Student: The target is chemosensory protein A 7a from Drosophilinae.

Target sequence: MGPITLLLSILLVHSCRAEKPYSVELNTFTMDDTIENQENWVDWGTLSMKKVSRNQFVVSGDFEFKLNMADEQKIVLMVYVYDSNANQRGSMVMAVKKPFCQFIKEDEDSYPSIQKASNLPDQDTCPFPKGKYTIDNYELETNFLPDNAPKGDYLLQLSLLDREVPVAGLVATVTLT

Starting minibinder sequence: ELSEQEIYYLILDKIPDEPLSHEEFLENFKELYEEMKESGASEEELKQFEKLYEDNKKNGPKYFKPWEEKFKQ

Backbone model:
Amino acid sequence: MGPITLLLSILLVHSCRAEKPYSVELNTFTMDDTIENQENWVDWGTLSMKKVSRNQFVVSGDFEFKLNMADEQKIVLMVYVYDSNANQRGSMVMAVKKPFCQFIKEDEDSYPSIQKASNLPDQDTCPFPKGKYTIDNYELETNFLPDNAPKGDYLLQLSLLDREVPVAGLVATVTLT
Amino acid sequence: ELSEQEIYYLILDKIPDEPLSHEEFLENFKELYEEMKESGASEEELKQFEKLYEDNKKNGPKYFKPWEEKFKQ
């Protein structure tokens, strides 16, 4: 393998890490208003997400877990096709339900980077301590999105369950173009 | 007639700890329909659910496959 062939191989590897074949627009990011009394479990505080450029979103702010989180709690992520004309969710296209600590421990896409921009505990910490947490300008990575997802509108619903009962949640709508 | 929260609880009960194939997901969708019916869902709610089911059966492989591949373990 000559020097030119080695150089081309390196360039091809970097190209394979390149961006998604679509742009992502964050349209809305809110508390799940179908869940009452969320403040008994999570105070969402000042947590917000802002677009800073095309395909670049920054998460910043404070939130508070009012209780320790352990595997008695579960995280559910649901993804729906979204009908923006009717403001209604369509067909569910994905759902994942995992124990709280397991969800975090197995997150290779986001948690390591979020931890570096925050005071969040080490990824294998369980129980996850109650308390206030601060995220400082975490640039949201889109690694969790599939490369070949059809373009269009989606609704993502993240729920915290305590013993199968929803106690807190977030909802976002996005457009893949 | 079911409240929005009651429907949400029924949906949550059908989400397994492991990813499903599209065929398995459709079967869970059928089971959820019967549970909604037994739990007092209105005729309009059941009709909406049937429309979502047919939509998913017809168009679901296009949408479900990419997300399944991303999140399968």

The structures are computed models, so every effect on binding is a prediction, not a measurement.

What happens with the binder mutations Ile15→Leu + Tyr63→Leu + Trp67→Asn + Phe71→Leu?

Tutor: The starting design has no reliable placement on the target, so these residues have no known partners. Predicted binding is reduced. The variant cannot be placed either, and the start remains the incumbent, our best design so far.

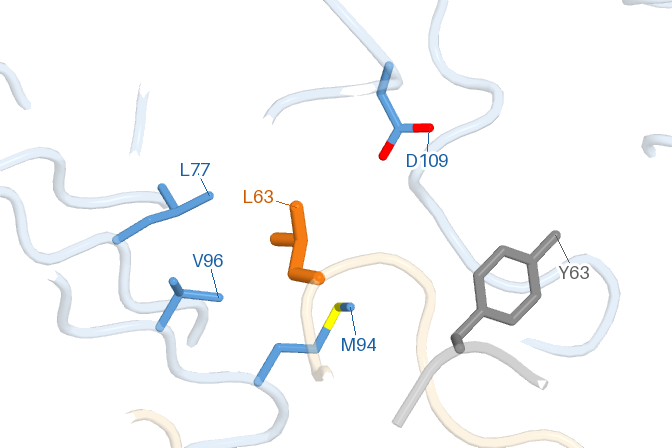
Tyr63→Leu near target Leu77, Met94 and Val96, with the binders superimposed, the old side chain gray, the new one orange and target residues blue. Throughout, dashed lines are the polar contacts of just the one model drawn; a bond that most other predictions lack is treated as absent in the text.

Student: What about Ile11→Ala + Phe25→Ile + Phe64→Lys?

Tutor: Their original contacts are also unknown. Predicted affinity decreases, and the pose stays too uncertain to show why.

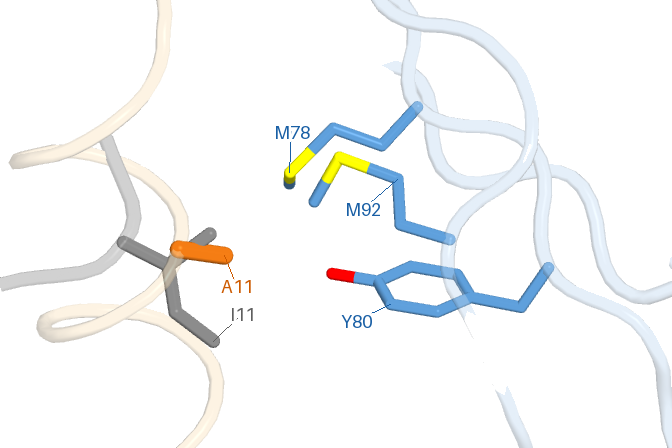
Ile11→Ala with target Met78, Tyr80 and Met92.

Student: And Ile15→Val + Phe25→Tyr + Glu69→Arg + Phe71→Trp?

Tutor: From the same uncertain start, this step is predicted to destabilize the complex. No dependable contacts emerge to explain it.

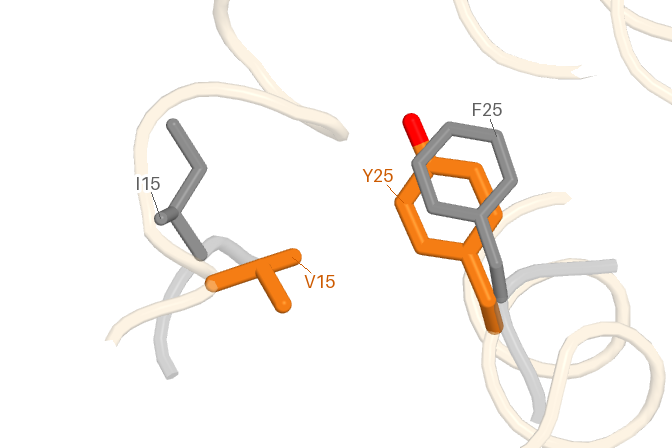
Ile15→Val + Phe25→Tyr on the superimposed binders.

Student: How does Leu12→Glu + Pro16→Tyr + Phe64→Gln fare?

Tutor: Again the old residues have no assignable partners. Predicted binding is reduced. Losing two hydrophobic side chains may matter, but there is no trustworthy pose to support that.

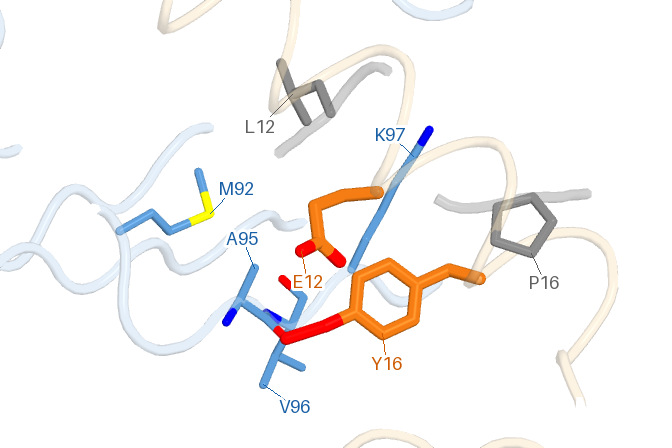
Leu12→Glu + Pro16→Tyr with target Met92, Ala95, Val96 and Lys97.

Student: What does Leu12→Met + Phe49→Val + Asp55→Met do?

Tutor: The earlier contacts are unknown here too. Predicted affinity increases, making this the incumbent, and a defined pose appears. Binder Met12, in helix 1, rests against target Val76, Met78, Ala95 and Lys97, and its backbone hydrogen-bonds to that lysine. In helix 3, Met55 meets target Gly90 and Ser91, while Val49 has no consistent partner. The flexible methionines plausibly adapt to the target's strands, though no mutation can be credited alone.

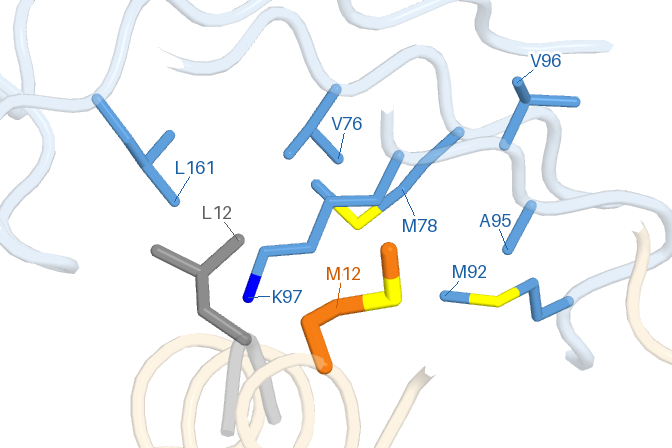
Leu12→Met with target Val76, Met78, Ala95 and Lys97.

Student: And Phe64→Met by itself?

Tutor: Phe64, in helix 3, leans on target Val93. The mutation is predicted to stabilize the complex and is kept. Met64 touches both target Met92 and Val93, suggesting that a pliable chain fits this hydrophobic spot better than a rigid ring. Other contacts shift too: binder Lys70 gains target Leu145, while binder Phe71 loses target Met94.

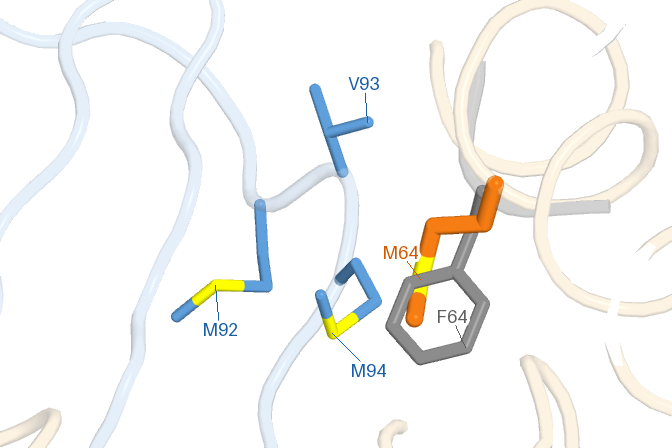
Phe64→Met with target Met92, Val93 and Met94.

Student: What follows from Tyr8→Lys + Asp13→Ile + Glu18→Ile + Met64→Gly?

Tutor: Tyr8 lies against target Tyr80 and Met92, and Asp13 forms a salt bridge with target Lys97 near the like-charged Glu164. Glu18 grazes target Ala95, and Met64 covers target Met92 and Val93. Predicted affinity decreases sharply, and the pose becomes uncertain. Removing hydrophobic packing and a charge pair together is a likely cause, and glycine may also loosen helix 3.

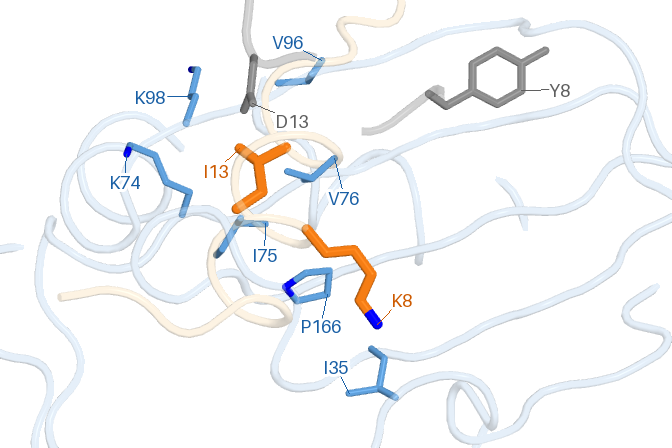
Tyr8→Lys + Asp13→Ile with target Ile35, Lys74, Val76 and Val96.

Student: What about Gln5→Tyr + Tyr8→Phe + Pro66→Leu + Lys70→Leu?

Tutor: Gln5 hydrogen-bonds to target Thr34, Arg89 and Gln157, while Tyr8 contacts target Tyr80 and Met92. Pro66 sits on target Pro146 and Asn148. Lys70 lies along that same loop, bonding to the backbone of target Asn143. Predicted binding is greatly reduced, with no reliable placement left. Lost hydrogen bonds and a poorer fit against the loop could both contribute.

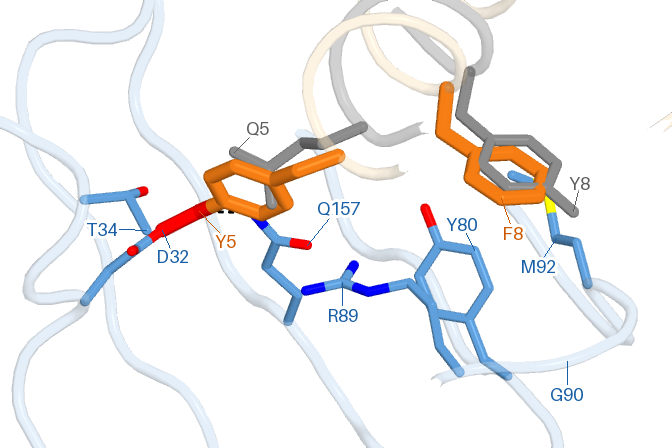
Gln5→Tyr + Tyr8→Phe with target Thr34, Tyr80, Arg89 and Gln157.

Student: And Met12→Glu + Phe25→Ile + Asn56→Leu + Met64→Phe?

Tutor: Met12 occupies the patch around target Val76 and Met78. Phe25 and Met64 both touch target Met92, whose backbone hydrogen-bonds to binder Asn56. This step is predicted to destabilize the complex severely. The new contacts are unresolved, but glutamate probably suits that greasy patch poorly, and leucine's side chain cannot hydrogen-bond.

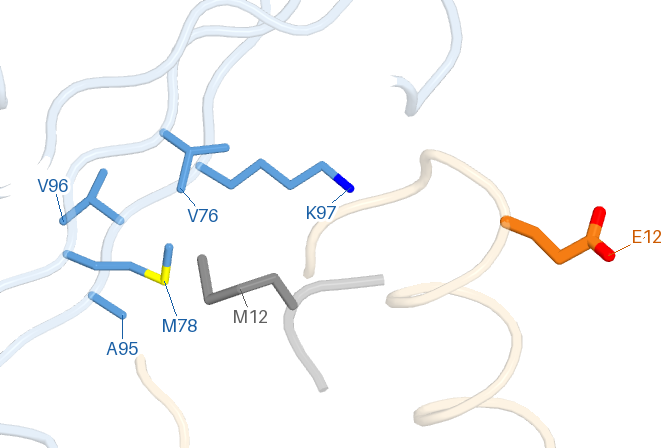
Met12→Glu with target Val76, Met78, Ala95 and Lys97.

Student: How does Glu18→Val + Asn56→Tyr + Lys62→Arg + Met64→Ile compare?

Tutor: Glu18 skims target Ala95, Asn56 and Met64 together span target Ser91 to Val93, and Lys62 touches target Pro150. Predicted affinity decreases steeply, and the binder's position becomes unclear. Bulky tyrosine or branched isoleucine might fit badly against the strand, but their effects cannot be separated.

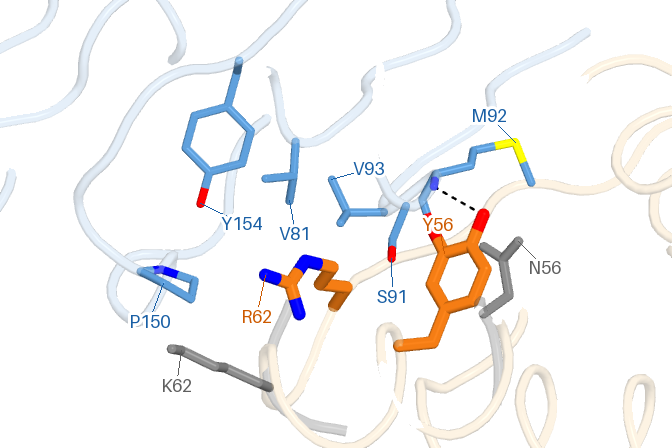
Asn56→Tyr + Lys62→Arg with target Ser91, Met92 and Pro150.

Student: What happens with Gln5→Asn + Phe25→Leu?

Tutor: Gln5 bonds to target Thr34, Arg89 and Gln157, and Phe25, in helix 2, touches target Met92. Predicted binding is greatly improved, giving a new incumbent. Asn5 keeps the bonds to target Arg89 and Gln157, and Leu25 still meets target Met92. Binder Leu20 and Phe71 now reach target Ala95 and Met94, respectively. Smaller side chains may let the binder settle better, though the contacts do not fully explain so large a gain.

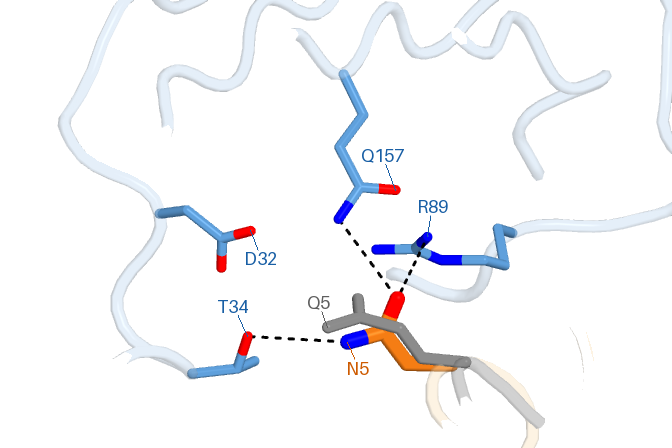
Gln5→Asn with target Asp32, Thr34, Arg89 and Gln157.

Student: And Tyr9→Met + Met12→Trp?

Tutor: Tyr9 contacts target Met78 and Pro166 and hydrogen-bonds to target Gln157 and Ser159. Met12 nestles among target Val76, Met78 and Ala95. Predicted affinity decreases. Met9 only brushes target Pro166, while Trp12 keeps target Met78 but shifts toward Ser159, Leu161 and Pro166. The large ring apparently fails to make up for the lost tyrosine bonds and methionine contacts.

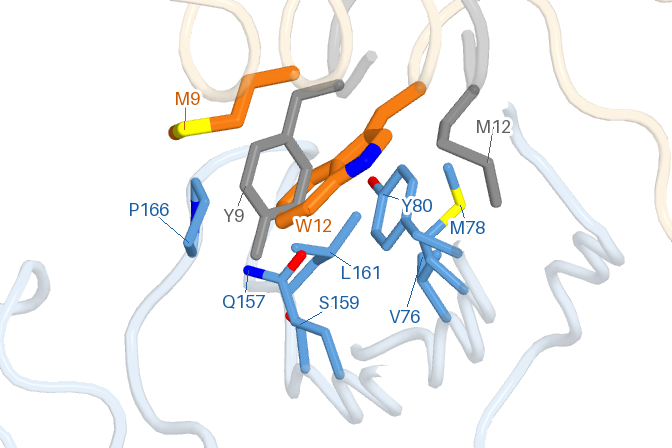
Tyr9→Met + Met12→Trp with target Met78, Gln157, Ser159 and Pro166.

Student: What about Glu18→Lys + Pro19→Leu + Glu45→Asp + Phe71→Tyr?

Tutor: Neither glutamate has a persistent partner, while loop residues Pro19 and Phe71 touch target Val96 and Met94, respectively. This step is predicted to stabilize the complex, and all four mutations carry forward. Lys18 pairs backbone to backbone with target Lys97, Leu19 covers target Met94, and Tyr71 hydrogen-bonds to the backbone of target Phe144. Asp45 makes no lasting contact. Better anchoring to the target's main chain may explain the gain.

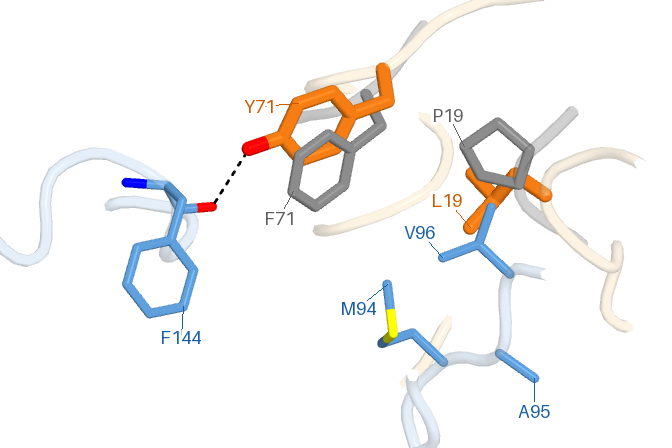
Pro19→Leu + Phe71→Tyr with target Met94, Val96 and Phe144.

Student: What does Ile15→Val do alone?

Tutor: Ile15, in a loop, lies against target Met78, Ala95 and Lys97, with its backbone bonded to that lysine. Predicted binding is essentially unchanged, so the incumbent stays. Val15 keeps the bond but loses the packing. New bonds from binder Asn5 to target Thr34 and Gln157 may compensate.

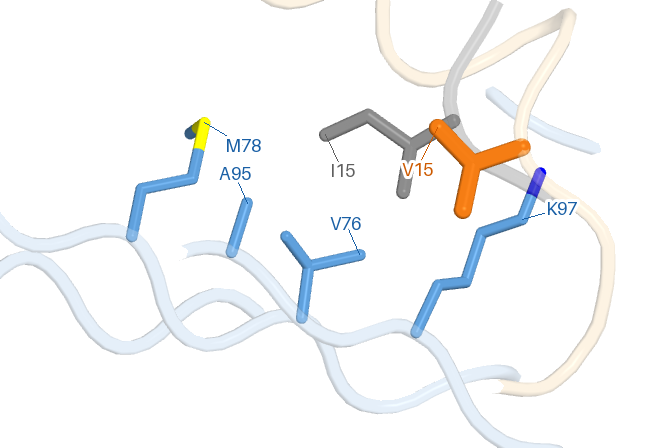
Ile15→Val with target Met78, Ala95 and Lys97.

Student: And Asp13→Ala + Leu20→Thr + His22→Leu?

Tutor: Asp13 now sits near target Glu164 without its earlier salt bridge. Leu20 touches target Ala95 and pairs with its backbone, while His22 has no regular partner. Predicted affinity stays about level, and the incumbent holds. Ala13 makes only glancing contact, and Thr20 and Leu22 make none that persists. Relief of charge repulsion may offset the lost backbone pairing.

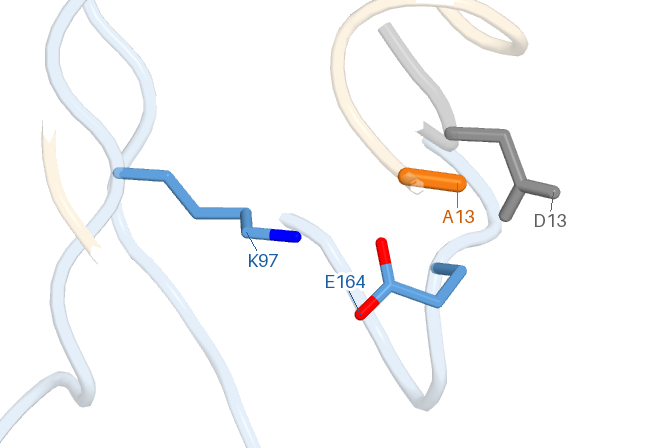
Asp13→Ala with target Lys97 and Glu164.

Student: How does Tyr8→Ser + Leu52→Gln + Tyr63→Asp + Trp67→Tyr fare?

Tutor: Tyr8 rests on target Tyr80, Arg89 and Met92, and Leu52 just reaches target Gly90. Tyr63 contacts target Val81, Val93, Pro150 and Tyr154, while Trp67 spans target Val93, Met94 and Phe144 to Pro146. Predicted binding is strongly reduced.

Ser8 bonds to target Gln157 but loses the ring's packing, and Gln52 remains peripheral. Asp63 keeps only target Val81 and adds a bond to Ser91, while Tyr67 loses target Phe144. The new polar bonds probably cannot replace broad aromatic coverage.

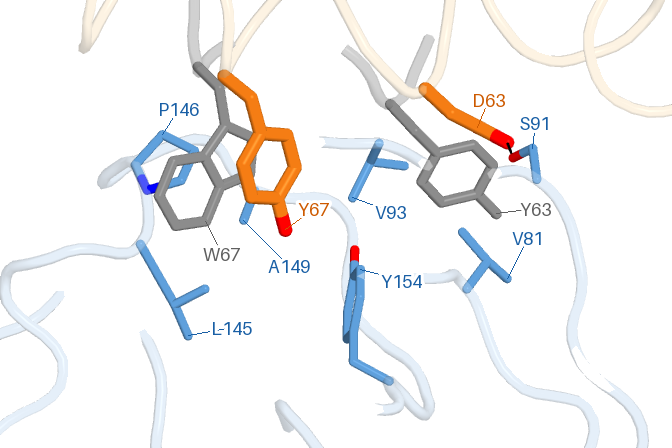
Tyr63→Asp + Trp67→Tyr with target Val81, Ser91, Val93 and Pro146.

Student: Which design is best overall?

Tutor: It is the incumbent carrying Gln5→Asn + Leu12→Met + Glu18→Lys + Pro19→Leu + Phe25→Leu + Glu45→Asp + Phe49→Val + Asp55→Met + Phe64→Met + Phe71→Tyr. Its predicted binding is greatly improved over the start, and its interface is modelled with confidence.

Final sequence: ELSENEIYYLIMDKIPDKLLSHEELLENFKELYEEMKESGASEEDLKQVEKLYEMNKKNGPKYMKPWEEKYKQ

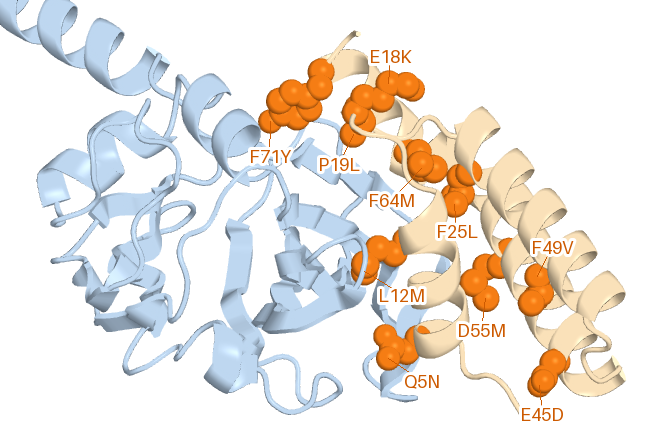
The final complex, with the target pale blue, the binder pale orange and side chains that differ from the start as orange spheres.

Student: What does this target want from a binder?

Tutor: The predictions favor hydrophobic coverage of its strands, edged with hydrogen bonds. In helix 1, that means a compact polar Asn5 by target Arg89, tyrosines at 8 and 9 that both pack and hydrogen-bond, and flexible Met12 against target Val76 and Met78. The following loop pairs its backbone with target Ala95 and Lys97, while binder Leu19 and Leu25 cover target Met94 and Met92.

In helix 3, they favor Met55, polar Asn56 and supple Met64 along target Gly90 to Val93, with large aromatics at 63 and 67. Binder Pro66, Lys70 and Tyr71 hold the target loop from Asn143 to Asn148. Binder positions 13, 15, 20 and 22 appear more tolerant.

The predictions argue against glutamate at 12, polar residues or glycine at 64, bulky replacements for Asn56, and removing the rings at 8, 9, 63 or 67. Most of these lessons come from combined mutations, and only Met64's predicted benefit is shown in isolation.